A binder at this site has to cover a chemically mixed surface: a helix with both acidic and hydrophobic side chains, next to a strand bearing lysines and threonines. Burying the hydrophobic parts is generally favorable, but any polar group covered along the way needs a partner to replace the water it loses. The target is an AsnC/Lrp transcription regulator ligand-binding domain protein from an unclassified Candidatus Altiarchaeales, and the binder is a nanobody. Every structure and binding effect described here is predicted by computation, and none comes from an experiment.

Target sequence: MAKAYLEIDVIAGKEKEVRDALMEINGVKSANLISGQHDVLAVVKGESYEAISESVLGEIGMVKGIKKTTTNFVFD

Starting nanobody: QVQLVESGGGSVQAGGSLRLSCAASGNTDSISLMGWFRQGPGKEREGVASIRISSGSTYYTDSVKGRFTISQDNAKNTIYLQMNSLKPEDTAMYFCAGVRKSDGYGLPIGNVSYWGRGTQVTVSS

The two are predicted to dock like this:
């Protein structure tokens, strides 16, 4: 199984709505509000890095309220 | 750089159809994903549909699923948005968007590298 961490910036006031929408996406294993530079941290898993990129990140990119995502693929 | 030019906007009665085109020119090999945003009167710009250039995989916002279809013609560096069963709430300026391979893996507004100028779609009841 492949894994990625997504650092997510959201429109002010949409943090909980975005977190809840992310949890409805198959492949998103957790999504949490965080402190610091970014608003939400999501953990995503898929059968391969290609599967994550092809389906999970595509669905995440359509969630209303997201301003930007930064994807960190986990290689170990 | 990349230029994106939209066409196919116009006015149509509710229930009608329109087909938008977005032609990309310039360094188009650098683009991983293309798609459409829209901005209605008094509303924020929202993503509508996207397509991953390498695989043809498509993604849609819930409000357009089953009515809109995004597609590509890679020989012409062009994407299309077929909009069927149009409703007055689909009235908006529609923008073509492109994401560089180096700039991310999705279509959130902050990941977009290139914008078109937009084409107006108006749906009357």
């Amino acid at each position: 199984m492949a894994k990625a961490y997504l650092e997510i910036d959201v429109i002010a006031g949409k943090e909980k709505e975005v977190r809840d929408a992310l949890m409805e996406i198959n492949g998103v294993k957790s999504a949490n509000l965080i402190s610091g530079q970014h608003d939400v941290l999501a953990v995503v898993k898929g059968e391969s890095y290609e599967a994550i990129s092809e389906s999970v990140l595509g669905e995440i990119g359509m969630v209303k309220g997201i301003k930007k995502t930064t994807t960190n693929f986990v290689f170990d | 750089q990349v230029q994106l030019v939209e066409s196919g906007g116009g006015s149509v009665q509710a229930g009608g159809s329109l087909r938008l085109s977005c032609a990309a020119s310039g360094n188009t090999d650098s683009i991983s994903l293309m798609g459409w945003f829209r901005q209605g009167p008094g509303k924020e710009r929202e993503g509508v549909a996207s397509i991953r250039i390498s695989s043809g995989s498509t993604y849609y916002t819930d409000s357009v699923k089953g009515r809109f279809t995004i597609s590509q013609d890679n020989a012409k560096n062009t994407i299309y948005l077929q909009m069927n069963s149009l409703k007055p709430e689909d009235t908006a300026m529609y923008f073509c968007a492109g994401v560089r391979k180096s700039d991310g893996y999705g279509l959130p507004i902050g990941n977009v590298s290139y914008w078109g100028r937009g084409t107006q779609v108006t749906v009357s009841s």

Residues are numbered sequentially along each chain, with no antibody numbering scheme. At the start, the binder's CDR2 lies against the target helix around E54, G58 and M62. CDR3 reaches from the helix to the target's strand residues K67 to F73, and framework E46 forms a salt bridge with the target's K64. Mutations always refer to the binder, and each round is compared with the baseline, the best design up to that point.

Round 1 makes Y59D/Y105F. The binder's Y59 rests on the target's E54, G58 and M62 and hydrogen-bonds to the E54 backbone, while Y105 lies against the target's L57, T71 and F73. The pair is about level with the baseline by the score and is not kept. D59 retains G58 and M62 but leaves E54, and the binder's S57 also loses its bond to E54. F105 keeps all the tyrosine's partners, suggesting that the ring does the packing, though opposing effects of the two mutations could be hidden.

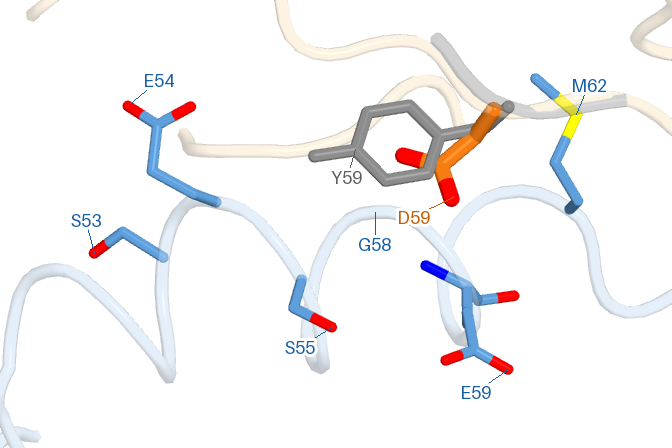
Y59D beside target S53, E54, S55, G58, E59 and M62, with the old side chain in gray, the new one in orange and target residues in blue. In every panel, a dashed line is a polar contact in that particular model; the description keeps to bonds found in a majority of the models.

Round 2 combines S55Y/Y105L, replacing a serine that hydrogen-bonds to the target's E54 and the ring that covers its L57, T71 and F73. By the model, this variant is less likely to bind. Y55 leans on the target's E50 instead of bonding to E54, and L105 touches the target's S53 and L57 but misses T71 and F73. Either lost interaction could account for the decline.

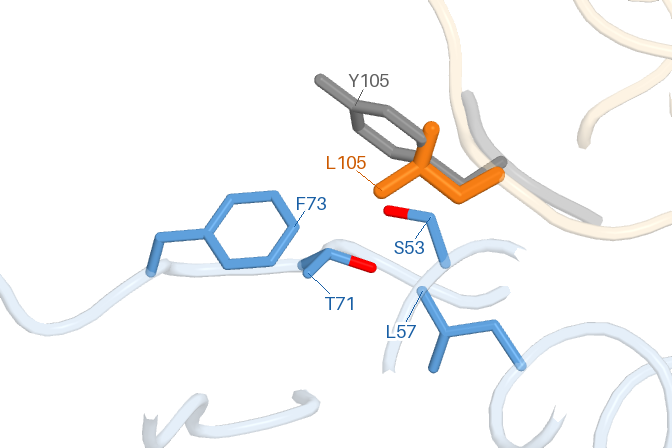
Y105L with target S53, L57, T71 and F73.

Round 3 tests S55Y/G110Y. The binder's S55 bonds to the target's E54, and G110 makes a backbone-to-backbone hydrogen bond with the target's K67. The result is inferior by the score, and the model cannot place the binder reliably. Since Y55 still allowed a defined complex in round 2, suspicion falls on a bulky ring where two backbones meet, but G110Y is not tested alone.

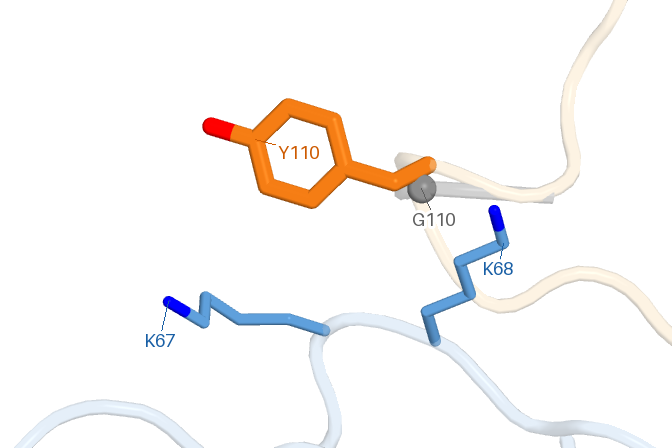
G110Y with target K67 and K68.

In round 4, D103N/P108L changes an aspartate with no consistent target contact and a proline that sits against the target's G61 and I66. Binding becomes less likely, by the model, and the docking is too uncertain to read. Leucine may be too large beside G61, or either mutation may reshape CDR3.

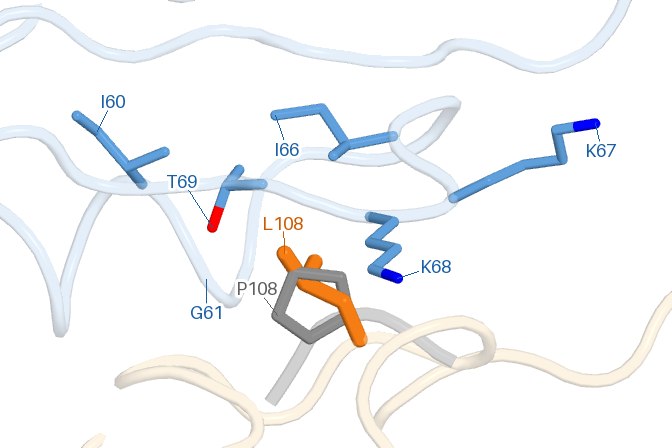
P108L with target I60, G61, I66, K67, K68 and T69.

Round 5 introduces Y105L/I109P, altering the ring on the target's L57, T71 and F73 and the isoleucine that lies along its K67. The score rates this variant inferior. L105 touches the target's S53, V56, L57 and F73, and its backbone bonds to T69, but it misses T71. P109 only grazes the target's I66 and K67. Proline may cost packing and constrain the backbone next to the binder's G110, so leucine cannot be blamed alone.

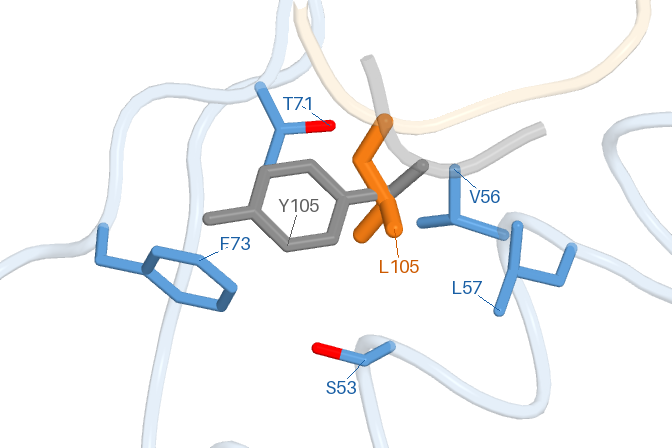
Y105L with target S53, V56, L57, T71 and F73.

Round 6 makes the single mutation S57N, at a serine that hydrogen-bonds to the target's E54. The model finds this design more likely to bind, and it becomes the baseline. N57 bonds to the same glutamate, perhaps with better reach or geometry from its longer amide. In this complex the binder's R52 also forms a salt bridge with E54.

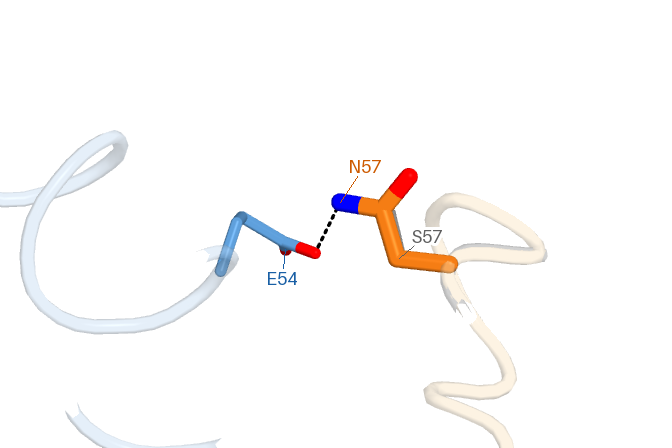
S57N with target E54.

Round 7 pairs Y105F/P108A. In the new baseline, Y105 contacts the target's S53, L57, T71 and F73, and P108 contacts its G61, I66 and K68. The variant is far inferior by the score, with no dependable binding arrangement. Removing proline could loosen CDR3, but there are no contacts to check that idea against, and it may apply only to this combination.

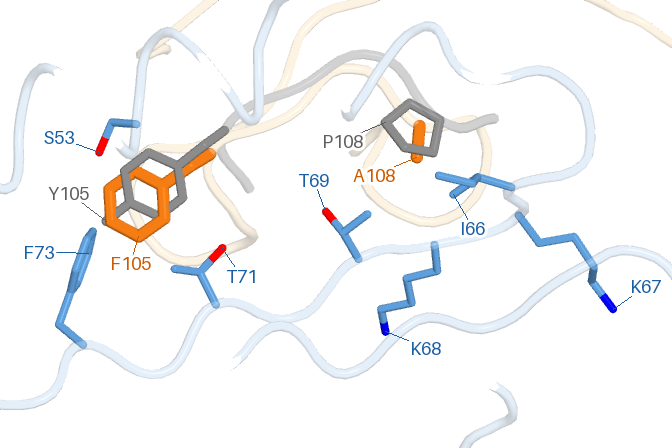
Y105F/P108A with target S53, I66, K67, K68, T69, T71 and F73.

Round 8 tries R52Q/P108S. The binder's R52 bonds to the backbone of the target's S53 and both packs and pairs its charge with E54, while P108 rests on the target's G61, I66 and K68. This design is less likely to bind, by the model. Q52 keeps only the packing on E54, and S108 just brushes the target. The binder's Y59 shifts its packing from the target's E54 to S55, N57 loses its bond to E54, and N111 comes off the target's K68. Both loops appear to loosen, and their contributions cannot be separated.

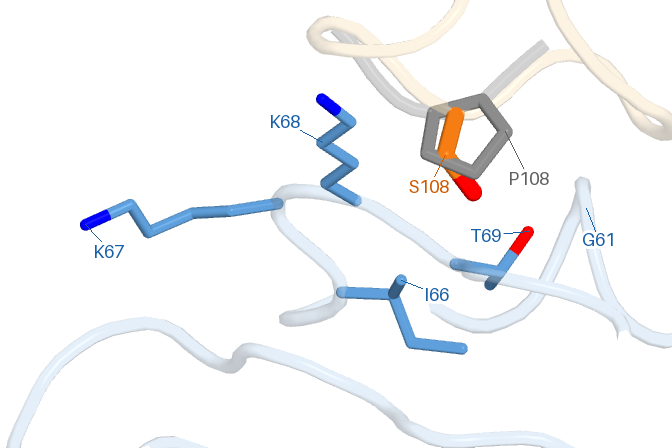
P108S with target G61, I66, K67, K68 and T69.

Round 9 applies S55D/Y59N to the serine bonded to the target's E54 and the tyrosine spanning its E54, G58 and M62. The model rates binding much less likely and settles on no clear complex. D55 would put a negative charge next to E54, and N59 would cover less of the helix. Because round 1 tolerated a small residue at binder position 59, repulsion is the more plausible cause, though it is not isolated.

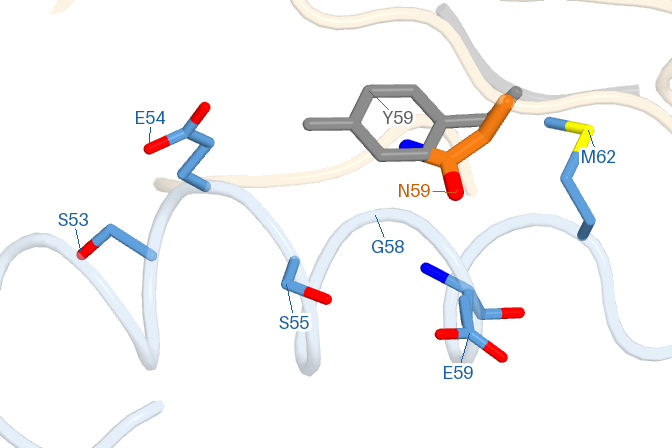
Y59N with target S53, E54, S55, G58, E59 and M62.

Round 10 makes S50I/S55R. The binder's S50 has only a glancing contact with the target's M62, and S55 supplies a hydrogen bond to its E54. By the score the pair is far inferior, and its placement is uncertain. Arginine might seem suited to the target's E50 and E54, but its length, or the branched isoleucine, may crowd CDR2.

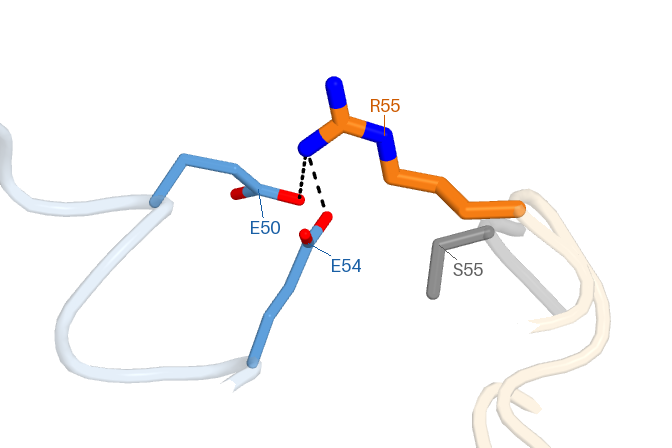
S55R with target E50 and E54.

Round 11 tests Y59F/Y105F, removing two hydroxyls. The binder's Y59 bonds to the target's E54 backbone and covers E54, G58 and M62, while Y105 covers the target's S53, L57, T71 and F73. The design is far superior by the score and becomes the baseline. F59 now lies over the target's S55, G58, E59 and M62, and F105 keeps its partners. The gain comes despite lost hydrogen bonds from the binder's R52 to the target's S53 and from N57 to E54. Plain rings may be easier to bury, and F59 may sit better along the helix, but the credit belongs to the pair.

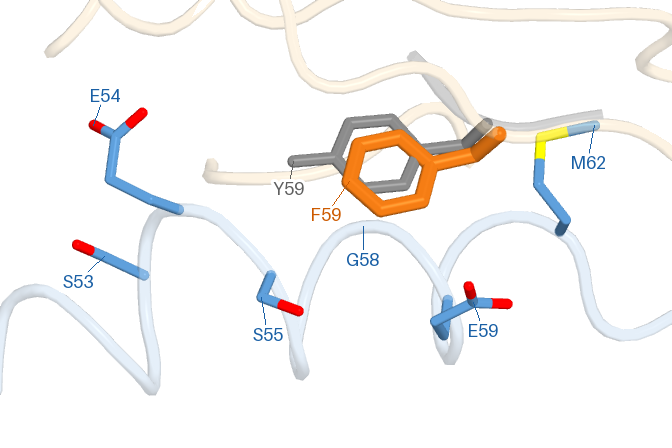
Y59F with target S53, E54, S55, G58, E59 and M62.

Round 12 combines S54Y/L107D. In this baseline the binder's S54 hydrogen-bonds to the target's E54, and L107 leans on the target's M62. Binding is much less likely, by the model, and no trustworthy complex emerges. A carboxylate is a poor chemical match for methionine, and tyrosine may crowd the CDR2 turn, so either could be responsible.

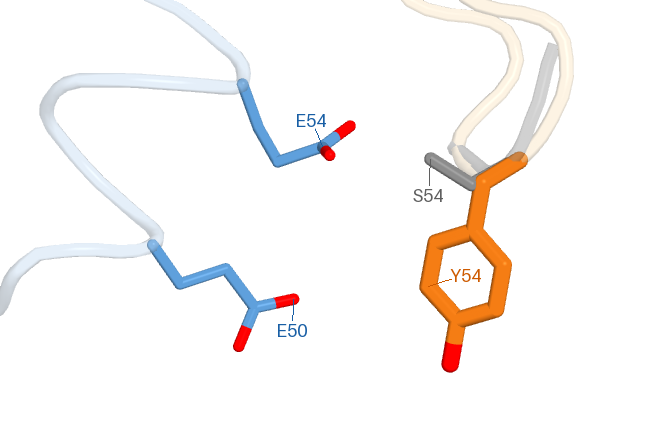
S54Y, with the variant overlaid on the earlier design's pose, beside target E50 and E54.

Round 13 introduces S54P/P108A, changing that same serine on the target's E54 and the proline against its G61 and I66. The score ranks the result superior, and both mutations enter the baseline. P54 makes no lasting target contact, and A108 only skims the target. The binder's R52 regains its bond to the target's S53 backbone and N111 adds a bond to T69, while the salt bridges from R52 to the target's E54 and from E46 to its K64 disappear. The contacts do not clearly explain the gain, although proline might steady the CDR2 turn. F105 and A108, the unfavorable pair of round 7, now coexist in a better design, so their effect evidently depends on the surrounding sequence.

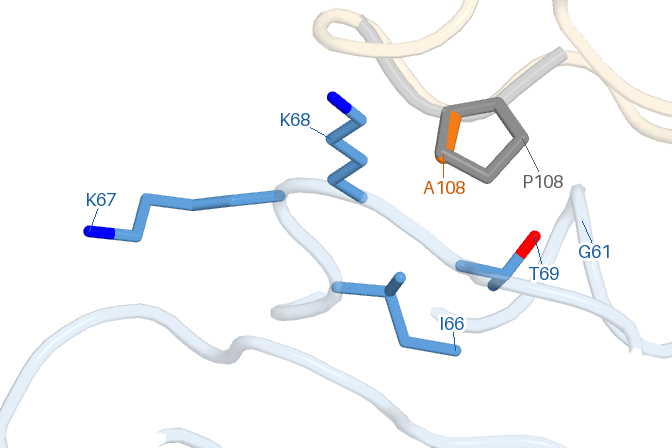
P108A with target G61, I66, K67, K68 and T69.

Round 14 makes F59W alone, enlarging the ring that covers the target's S55, G58, E59 and M62. The model judges it less likely to bind. W59 keeps those partners, adds the target's E54 and bonds to the backbone of its S55. The binder's E46 salt bridge and N57 bond to E54 also return. These added contacts do not account for a decline; possibly the larger ring fits only with some strain.

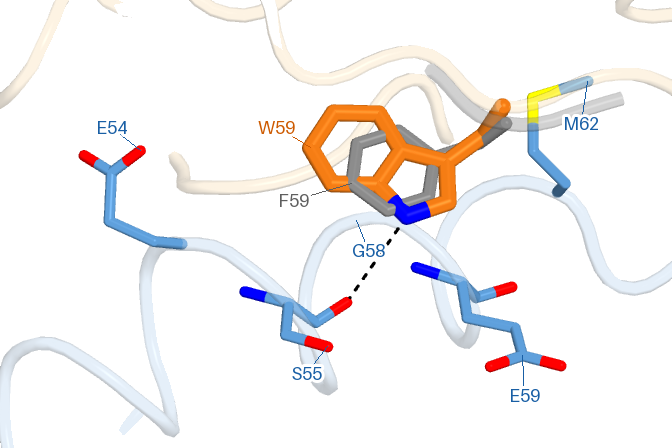
F59W with target E54, S55, G58, E59 and M62.

Round 15 tries F105S/N111D. The binder's F105 covers the target's S53, L57, T71 and F73, while N111 rests on its K68 and bonds to the backbone and side chain of T69. The variant is far inferior by the score. D111 keeps those contacts and adds a salt bridge to K68, to which the binder's G110 backbone also bonds. However, S105 reaches only L57, and the binder's F59 loses the target's M62. The lost hydrophobic packing probably outweighs any polar gain.

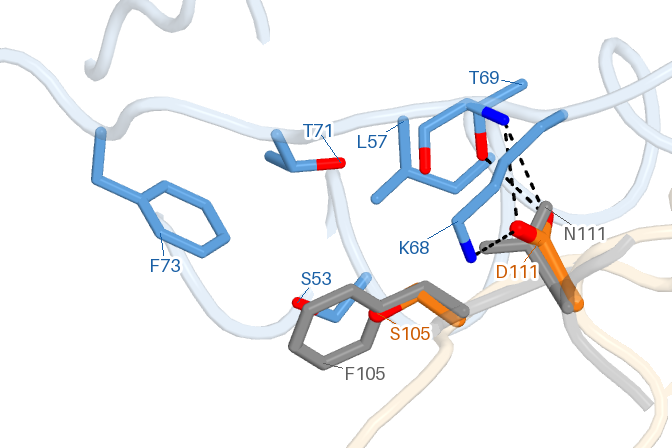
F105S/N111D with target S53, L57, K68, T69, T71 and F73.

Round 16 makes R52Y, at the arginine that bonds to the target's S53 backbone and lies against its E54. By the model, this single mutation makes binding much less likely. Y52 touches both residues but forms no hydrogen bond. The binder's S55 trades its bond to E54 for packing, F59 loses the target's M62, and F105 loses the target's S53. Renewed contacts from the binder's E46 to the target's K64 and from A108 to K68 do not compensate. Arginine's flexible reach and positive charge seem to suit this acidic spot, and may help seat both rings.

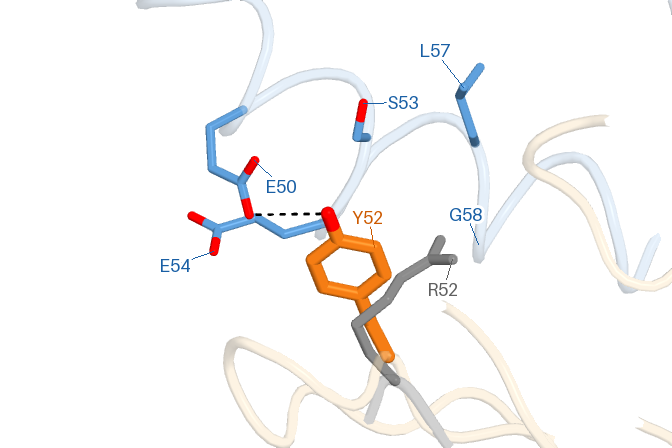
R52Y with target E50, S53, E54, L57 and G58.

The best design is the one from round 13, carrying S54P/S57N/Y59F/Y105F/P108A. It is far superior to the start by the score, and its interface is predicted with confidence.

Final nanobody: QVQLVESGGGSVQAGGSLRLSCAASGNTDSISLMGWFRQGPGKEREGVASIRIPSGNTFYTDSVKGRFTISQDNAKNTIYLQMNSLKPEDTAMYFCAGVRKSDGFGLAIGNVSYWGRGTQVTVSS

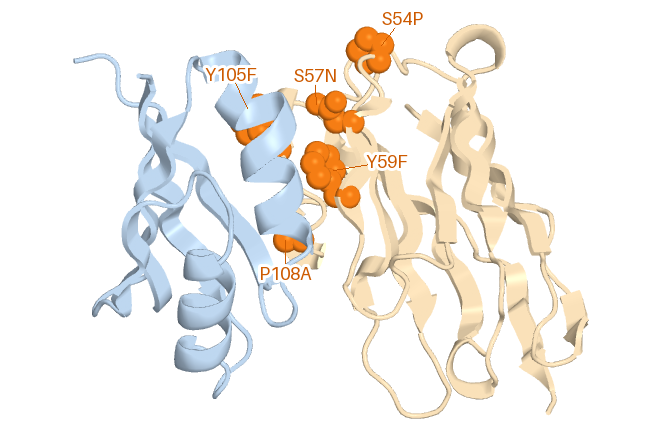
The whole final complex, with the target in pale blue, the binder in pale orange and the side chains that differ from the start as orange spheres.

The predictions favor two phenylalanines at this site: binder F59 along the target helix from S55 to M62, and F105 across the target's S53, L57, T71 and F73, with L107 adding hydrophobic cover on M62. Around the target's S53 and E54 they favor hydrogen-bond donors, namely R52, a small S55 and N57, which in the final complex bonds to the E54 backbone. Along the target's K67 to T69, the favored design has I109 for packing, G110 for backbone pairing and N111 for hydrogen bonds, although these were only mutated in pairs. Binder P54 and A108 are supported together and in this background.

The clearest things to avoid are tyrosine at binder position 52 and tryptophan at 59. Non-aromatic residues at 105, bulky or charged ones at 55 and aspartate at 107 also appear only in designs predicted to be worse, though always alongside another mutation. Extra salt bridges and hydrogen bonds do not by themselves improve the predictions, so keeping both rings seated and R52 in place comes first.